An arginine on a helix of the target, a CinA C-terminal domain-containing protein, sets a positive charge at the rim of a largely nonpolar patch. Beside the patch runs an exposed strand whose backbone is available for hydrogen bonding. All structures and binding changes described here are estimated by computer from modelled complexes, and none is measured.

Target sequence: MKELVGIAQQVAAQLMARKQTIAVAESSAGGLISASLLAVPGASAYYLGGAVVYTRDARRVLMDISDEGMKGFRSSSEPYAKLLAEQMRSRFGCDWGLSETGAAGPTGNRYGDAAGHSCMAVAGPASEVMTLETDSNDRFANMQVFAATALKLLLRKLEG

Starting nanobody: QVQLVESGGGLVQPGGSLRLSCAASGSNSDFSIMGWYRQAPGKQRELVAHIFPGDIEIYADSVKGRFTISRDNAKNTVYLQMNSLKPEDTAVYYCNENTKVRIVTDGKTREGTDSWGQGTQVTVSS

In silico complex, binder last:
Amino acid sequence: MKELVGIAQQVAAQLMARKQTIAVAESSAGGLISASLLAVPGASAYYLGGAVVYTRDARRVLMDISDEGMKGFRSSSEPYAKLLAEQMRSRFGCDWGLSETGAAGPTGNRYGDAAGHSCMAVAGPASEVMTLETDSNDRFANMQVFAATALKLLLRKLEG
Amino acid sequence: QVQLVESGGGLVQPGGSLRLSCAASGSNSDFSIMGWYRQAPGKQRELVAHIFPGDIEIYADSVKGRFTISRDNAKNTVYLQMNSLKPEDTAVYYCNENTKVRIVTDGKTREGTDSWGQGTQVTVSS
């Protein structure tokens, strides 16, 4: 957690300086992205909300993404990561959406992705999508790496 | 291209300690995964430890609690502190730098790379 909060402090500093806001949708990261951003004092200045979109029900209920809206998508993919980030940004009317969707393990997912696979997306004034492979089946370590990587992806766009 | 140079291997008695170093030079990547692998004679190369962006550490079960990976970004160097060494730790240890990330910006894709050091021998023998 210390490492995650360290990255989140840098993200928070950038968002505060810009007077910009963020909403987060995360899956296999399990809420660690949001928890890291909230661990920084003054988080209400930039953090509007987040969702742990782990199940099909959460996708429908929390994200307002219907089964019809999922046609042509699959979870743990770059297009789905983009959809999640864009949906959060749109629903909150905020400057940035940040998302993560992957497979923390110890097994892979039904789509053939290995444990340690995750996709992250940044939506906002700058956009980027990314795929990471850790090659590890250590579930909690993977969750932490997924969160750290998503935060660093955002930080790079904020610093650039 | 990243160039990786390992050092710090040697002969040590069971229960002893060694510290391996891996100096990296060349291209930088914010998303590089640095790690140590090892290969014993007649065996396949196996993961020992990774250090990920954000300094998140992952260890093989066989070395948890005995080995510690760390990074000094100012020196662009990764270390492996090996304590309580056992004969089964005898192997050639390889440093690896991998950017197993795919990034898409404005429709342009950047693929990762994979670099290996020459290896350093660690021998644990009474």

Residues are numbered sequentially, without an antibody numbering scheme. The binder's CDR3 pairs with the target strand through V129, T131 and E133, its CDR1 covers the patch near target R156, and its CDR2 lies along the helix carrying target V145. Each candidate is made from and compared with the reference, the best design so far.

## Candidate 1

The binder receives G54->S + I56->G in CDR2. G54 grazes target E3, I7 and K152, while I56 rests against Q144 and V145. Computed binding goes down. Serine stays peripheral and glycine makes no lasting contact, so lost nonpolar cover on the helix is a likely cause. A new hydrogen bond from binder H50 to the target T134 backbone does not compensate.

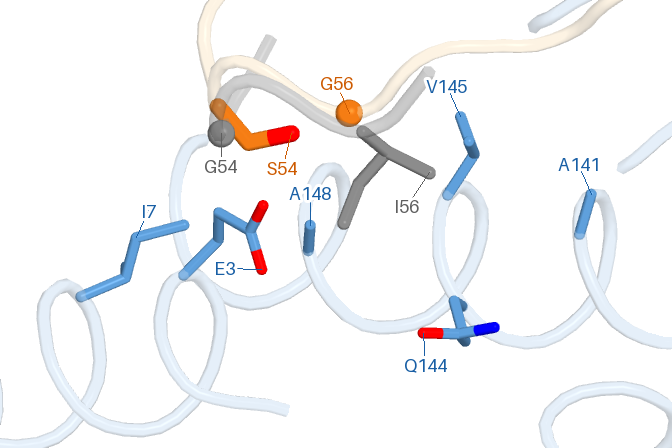
G54->S + I56->G near target E3, Q144 and V145, with old side chains gray, new ones orange and target residues blue. The close-ups each come from a single predicted structure, whose polar contacts are dashed; the description keeps to bonds found in a majority of the models.

## Candidate 2

This candidate carries F31->L + D55->T + R102->K. In CDR1, F31 lies among target M130, T149, K152, L153 and R156. D55 skims target E3, and R102 in CDR3 forms a salt bridge with target E78 and a backbone bond with T131. Predicted affinity is much lower. Lysine keeps both bonds and threonine remains marginal, but leucine misses T149 and L153, suggesting that it underfills the patch.

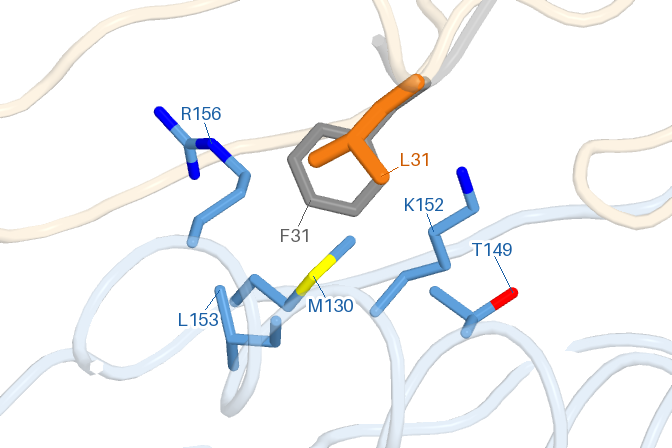
F31->L beside target M130, T149, K152, L153 and R156.

## Candidate 3

F31->G + F52->L replaces two binder aromatics, the one in the patch and the one against target T134 and V145. The pair is predicted to destabilize the complex greatly. No reliable binding arrangement emerges, so new contacts cannot be read. Removing both rings plausibly costs too much buried surface.

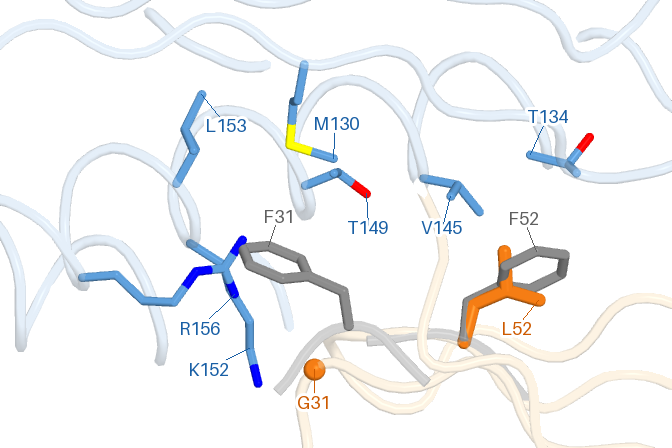
F31->G + F52->L with target M130, T134, V145 and L153.

## Candidate 4

The substitutions are P53->R + V104->N + G107->D. Binder P53 leans on target K152, V104 meets target V129 through packing and a backbone bond, and G107 has no regular partner. Computed binding goes down sharply. Asparagine preserves the V129 contacts and aspartate stays free, while arginine leaves K152 and only brushes E3, which binder I56 now engages. A long, charged side chain may fit poorly at 53, though its effect is not isolated.

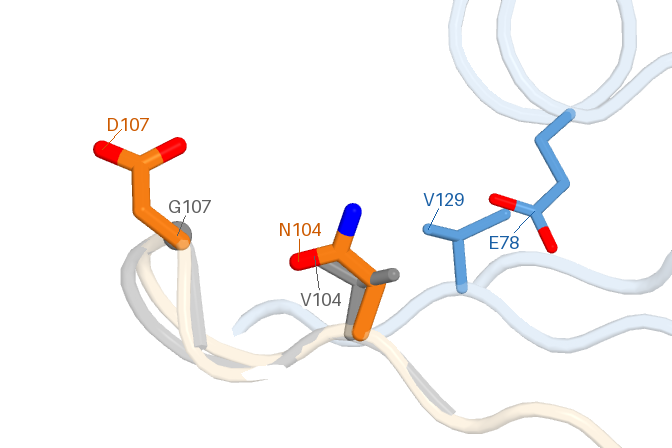
V104->N + G107->D with target E78 and V129.

## Candidate 5

Next comes F52->L + D55->P + R102->H. The old residues respectively cover target T134 and V145, skim E3, and bond with E78 and T131. Predicted affinity is lower, although binder Y37 and H50 gain hydrogen bonds. Leucine and proline keep their predecessors' partners, while histidine trades the E78 salt bridge for a hydrogen bond. The lost charge pair or the missing ring at 52 could be responsible.

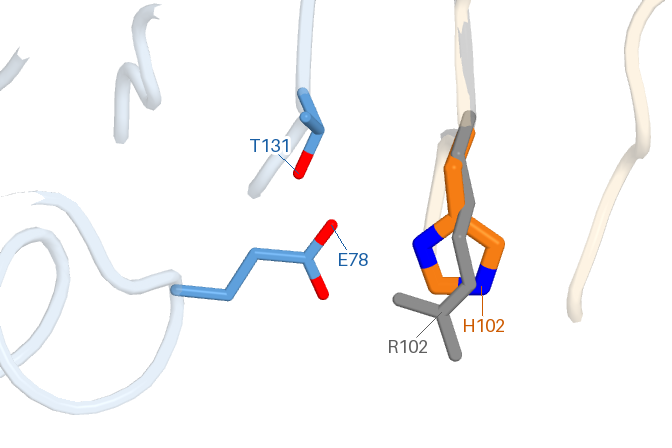
R102->H beside target E78 and T131.

## Candidate 6

G54->N + I56->Y + I103->G alters the binder's glycine near target E3, its isoleucine on Q144 and V145, and a CDR3 isoleucine on E128 and M130. Computed binding goes down steeply, and the model cannot place the nanobody with confidence. Crowding at the helix and an uncovered M130 are both possible, but neither can be checked.

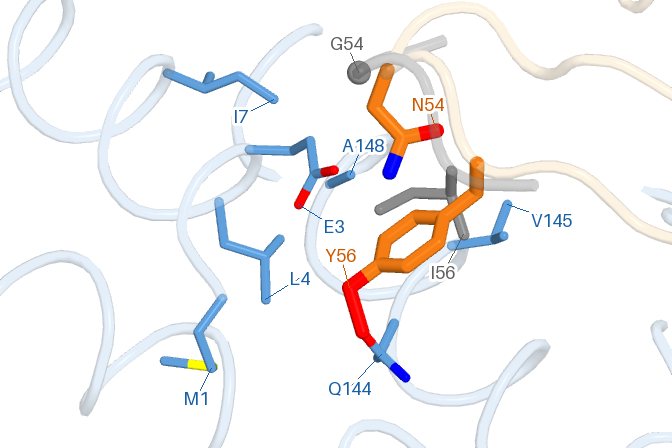
I56->Y + G54->N near target E3, I7, Q144 and V145.

## Candidate 7

F52->G + D55->L + I56->E falls entirely within CDR2. F52 and I56 flank target V145, also reaching T134 and Q144 respectively, while D55 lies loosely by E3. The set is predicted to destabilize the complex severely, and the binder's position becomes uncertain. Glycine and a charged glutamate are probably poor cover for the nonpolar V145.

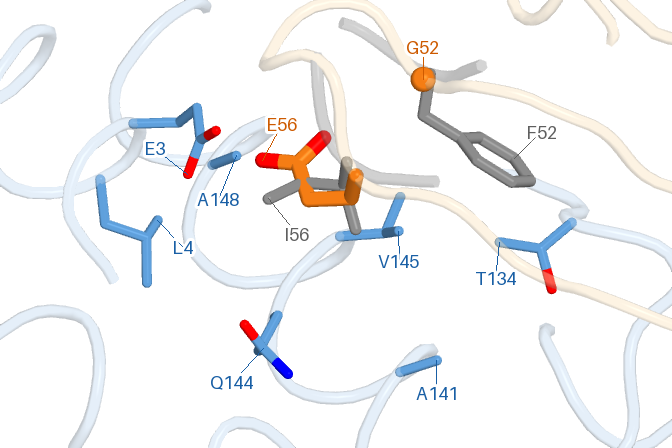
I56->E + F52->G around target T134, Q144 and V145.

## Candidate 8

The binder takes F52->Y + K108->N. F52 sits against target T134 and V145, whereas K108 in CDR3 has no stable contact. Predicted affinity is higher, and this becomes the reference. Tyrosine retains the ring's packing and adds a hydrogen bond to the T134 backbone, though binder I58 loses touch with target S136. Since N108 also has no partner, the hydroxyl is the likelier source of the gain.

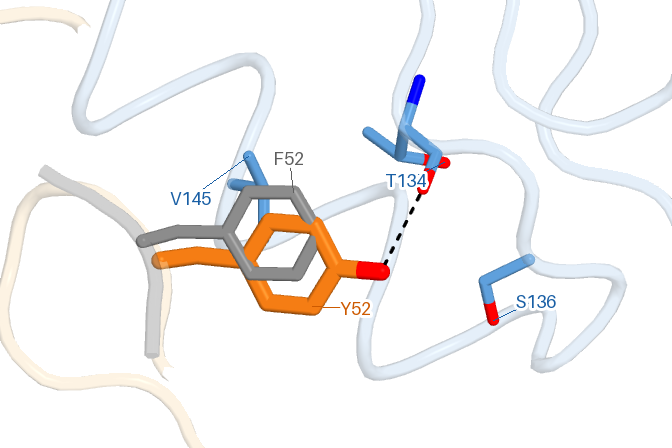
F52->Y beside target T134, S136 and V145.

## Candidate 9

D30->E + P53->V + T105->S touches all three CDRs. In this reference D30 only grazes target K152, P53 rests on it, and T105 hydrogen-bonds to target E128. Computed binding goes up, and all three are carried forward. The longer glutamate lies against K152 and forms a salt bridge with R156, valine settles on target A148, and serine bonds to K157 as well as E128. Any of these could contribute.

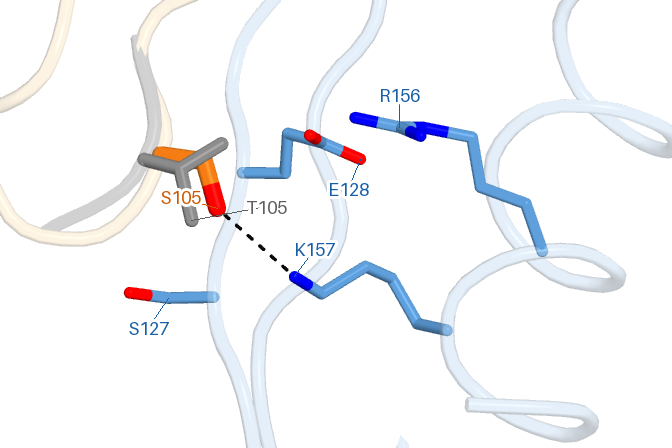
T105->S near target S127, E128, R156 and K157.

## Candidate 10

The changes are Y52->L + K100->Y + V104->P. Y52 bonds to target T134, K100 in CDR3 pairs with the target E133 backbone and the D135 carboxylate, and V104 pairs with the V129 backbone. Predicted affinity is far lower. The T134 bond and D135 salt bridge vanish, as does the V129 bond, for which proline has no amide hydrogen. Binder E30 and F31 also lose target R156, now paired with binder D106. The damage is probably cumulative.

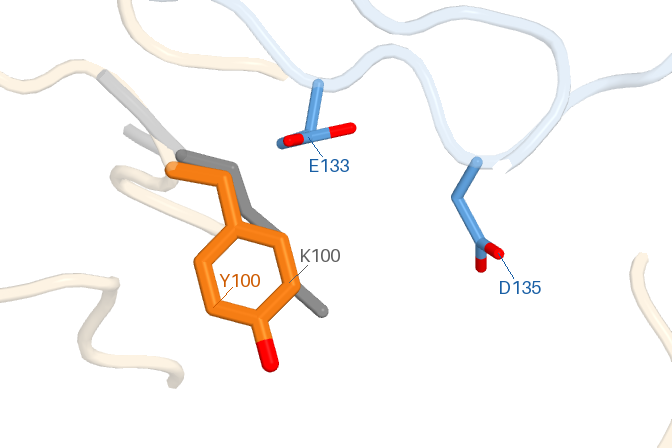
K100->Y beside target E133 and D135.

## Candidate 11

G54->N + I103->F enlarges two binder residues, one loosely near target E3, I7 and A148, the other on E128 and M130. Computed binding goes down markedly. Asparagine presses against E3 and I7, and phenylalanine extends to L153 and R156. Meanwhile binder V53 leaves A148, V104 stops packing against V129, and S105 loses its K157 bond. The extra bulk seems to displace neighboring contacts.

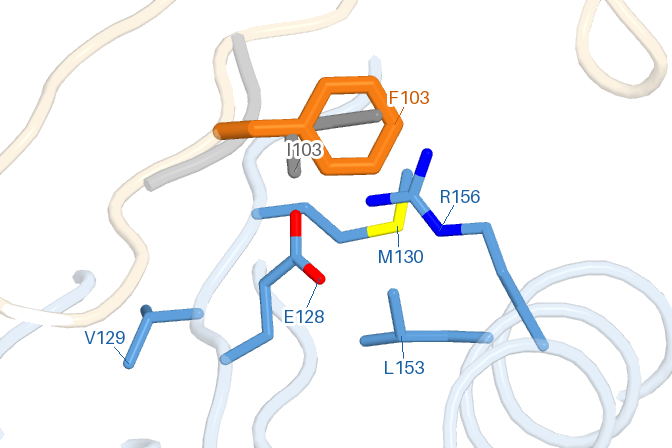
I103->F among target E128, M130, L153 and R156.

## Candidate 12

V53->A + K100->R replaces the binder's valine on target A148 and its lysine at E133 and D135. The pair is predicted to destabilize the complex. Arginine reproduces the lysine's contacts, while alanine touches target K152 instead of A148. Reduced helix packing is the more visible explanation, although arginine may carry its own cost.

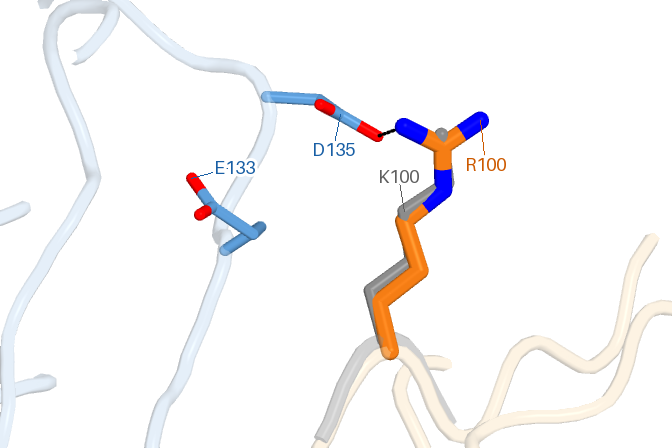
K100->R beside target E133 and D135.

## Candidate 13

F31->S + K100->R combines that same change at target E133 and D135 with replacement of the ring spanning M130 to R156. Predicted affinity is much lower. Arginine again keeps its partners, but serine scarcely reaches M130, and binder V101, I103 and V104 each lose packing along the target strand. With the arginine shared by the milder candidate 12, this points to F31 as an anchor that also supports CDR3.

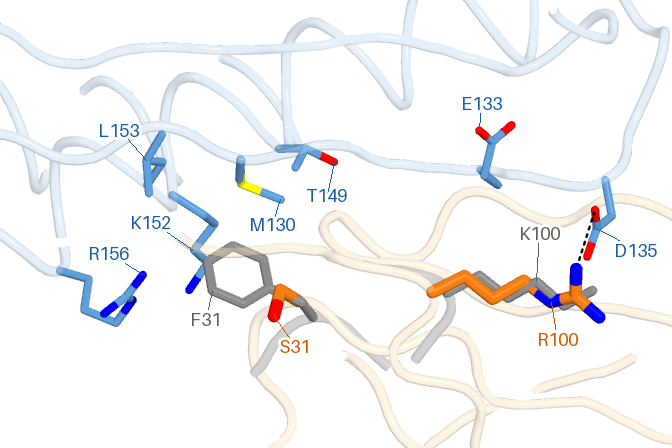
K100->R + F31->S with target M130, E133, D135 and R156.

## Candidate 14

The substitutions are I58->T + V101->I + R110->E. I58 in CDR2 contacts target A141, V101 covers target M130 and L132, and R110 in CDR3 sits close to the like-charged target R156. Computed binding goes up, giving a new reference. Glutamate forms a salt bridge with R156, and turning repulsion into attraction is the likeliest benefit. Threonine shifts to target D138, I101 keeps only M130, and binder I103 gains target L153.

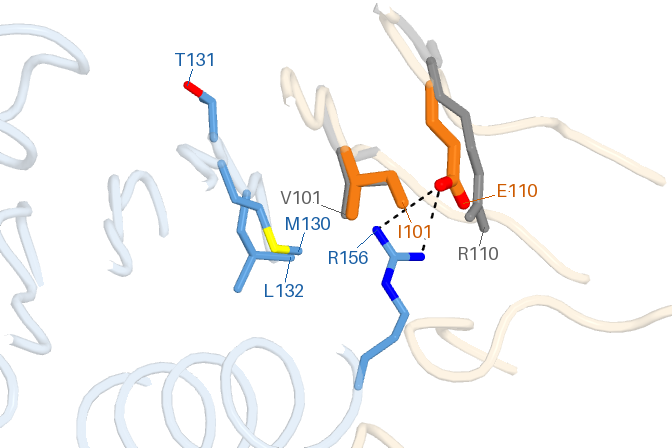
V101->I + R110->E near target M130, L132 and R156.

## Candidate 15

Y52->R + V53->P + G54->S rewrites consecutive CDR2 residues. Y52 engages target T134 and V145, V53 rests on A148, and G54 lies lightly by E3, I7 and A148. The set is predicted to destabilize the complex strongly. Arginine keeps the tyrosine's contacts, including the hydrogen bond, but proline leaves A148, serine meets E3, and binder F31 loses target L153. The loop probably sits less well against the helix.

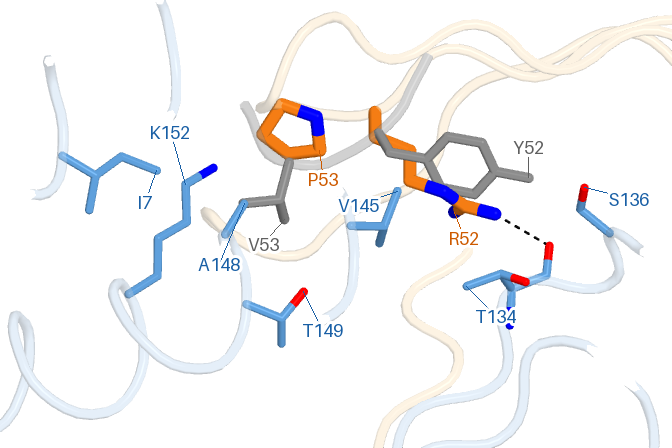
Y52->R + V53->P near target T134, V145, A148 and K152.

## What the predictions favor

The best design is candidate 14, with a confidently modelled interface and predicted affinity far higher than at the start. It carries D30->E + F52->Y + P53->V + I58->T + V101->I + T105->S + K108->N + R110->E.

Final nanobody: QVQLVESGGGLVQPGGSLRLSCAASGSNSEFSIMGWYRQAPGKQRELVAHIYVGDIETYADSVKGRFTISRDNAKNTVYLQMNSLKPEDTAVYYCNENTKIRIVSDGNTEEGTDSWGQGTQVTVSS

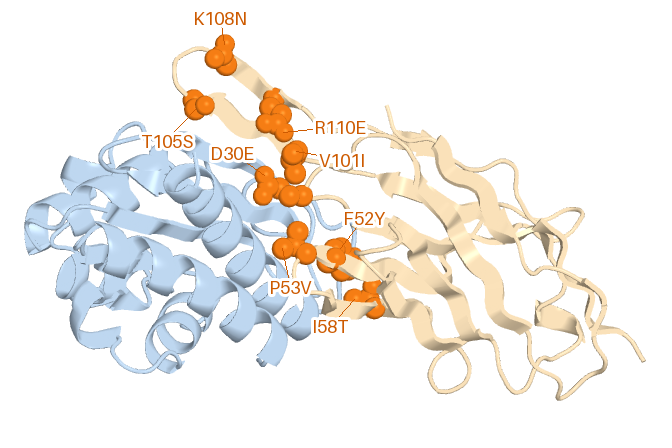
The whole final complex, with the target pale blue, the binder pale orange and side chains that differ from the start as orange spheres.

Because substitutions always come in groups, preferences at single positions remain inferences. The predictions favor phenylalanine at binder 31, filling the patch around target M130 and L153, with glutamates at 30 and 110 to meet target R156. Along the target helix they favor tyrosine at 52, covering V145 and bonding to the T134 backbone, valine at 53 on A148, and isoleucine at 56.

In CDR3 they favor intact backbone pairing at 100, 102 and 104, with lysine at 100 for target D135, arginine at 102 for E78, and aliphatic side chains at 101 and 103 over M130. They disfavor shrinking 31 or 52, adding a side chain at 54, placing proline at 104, changing the bulk at 103, and leaving a positive charge beside target R156.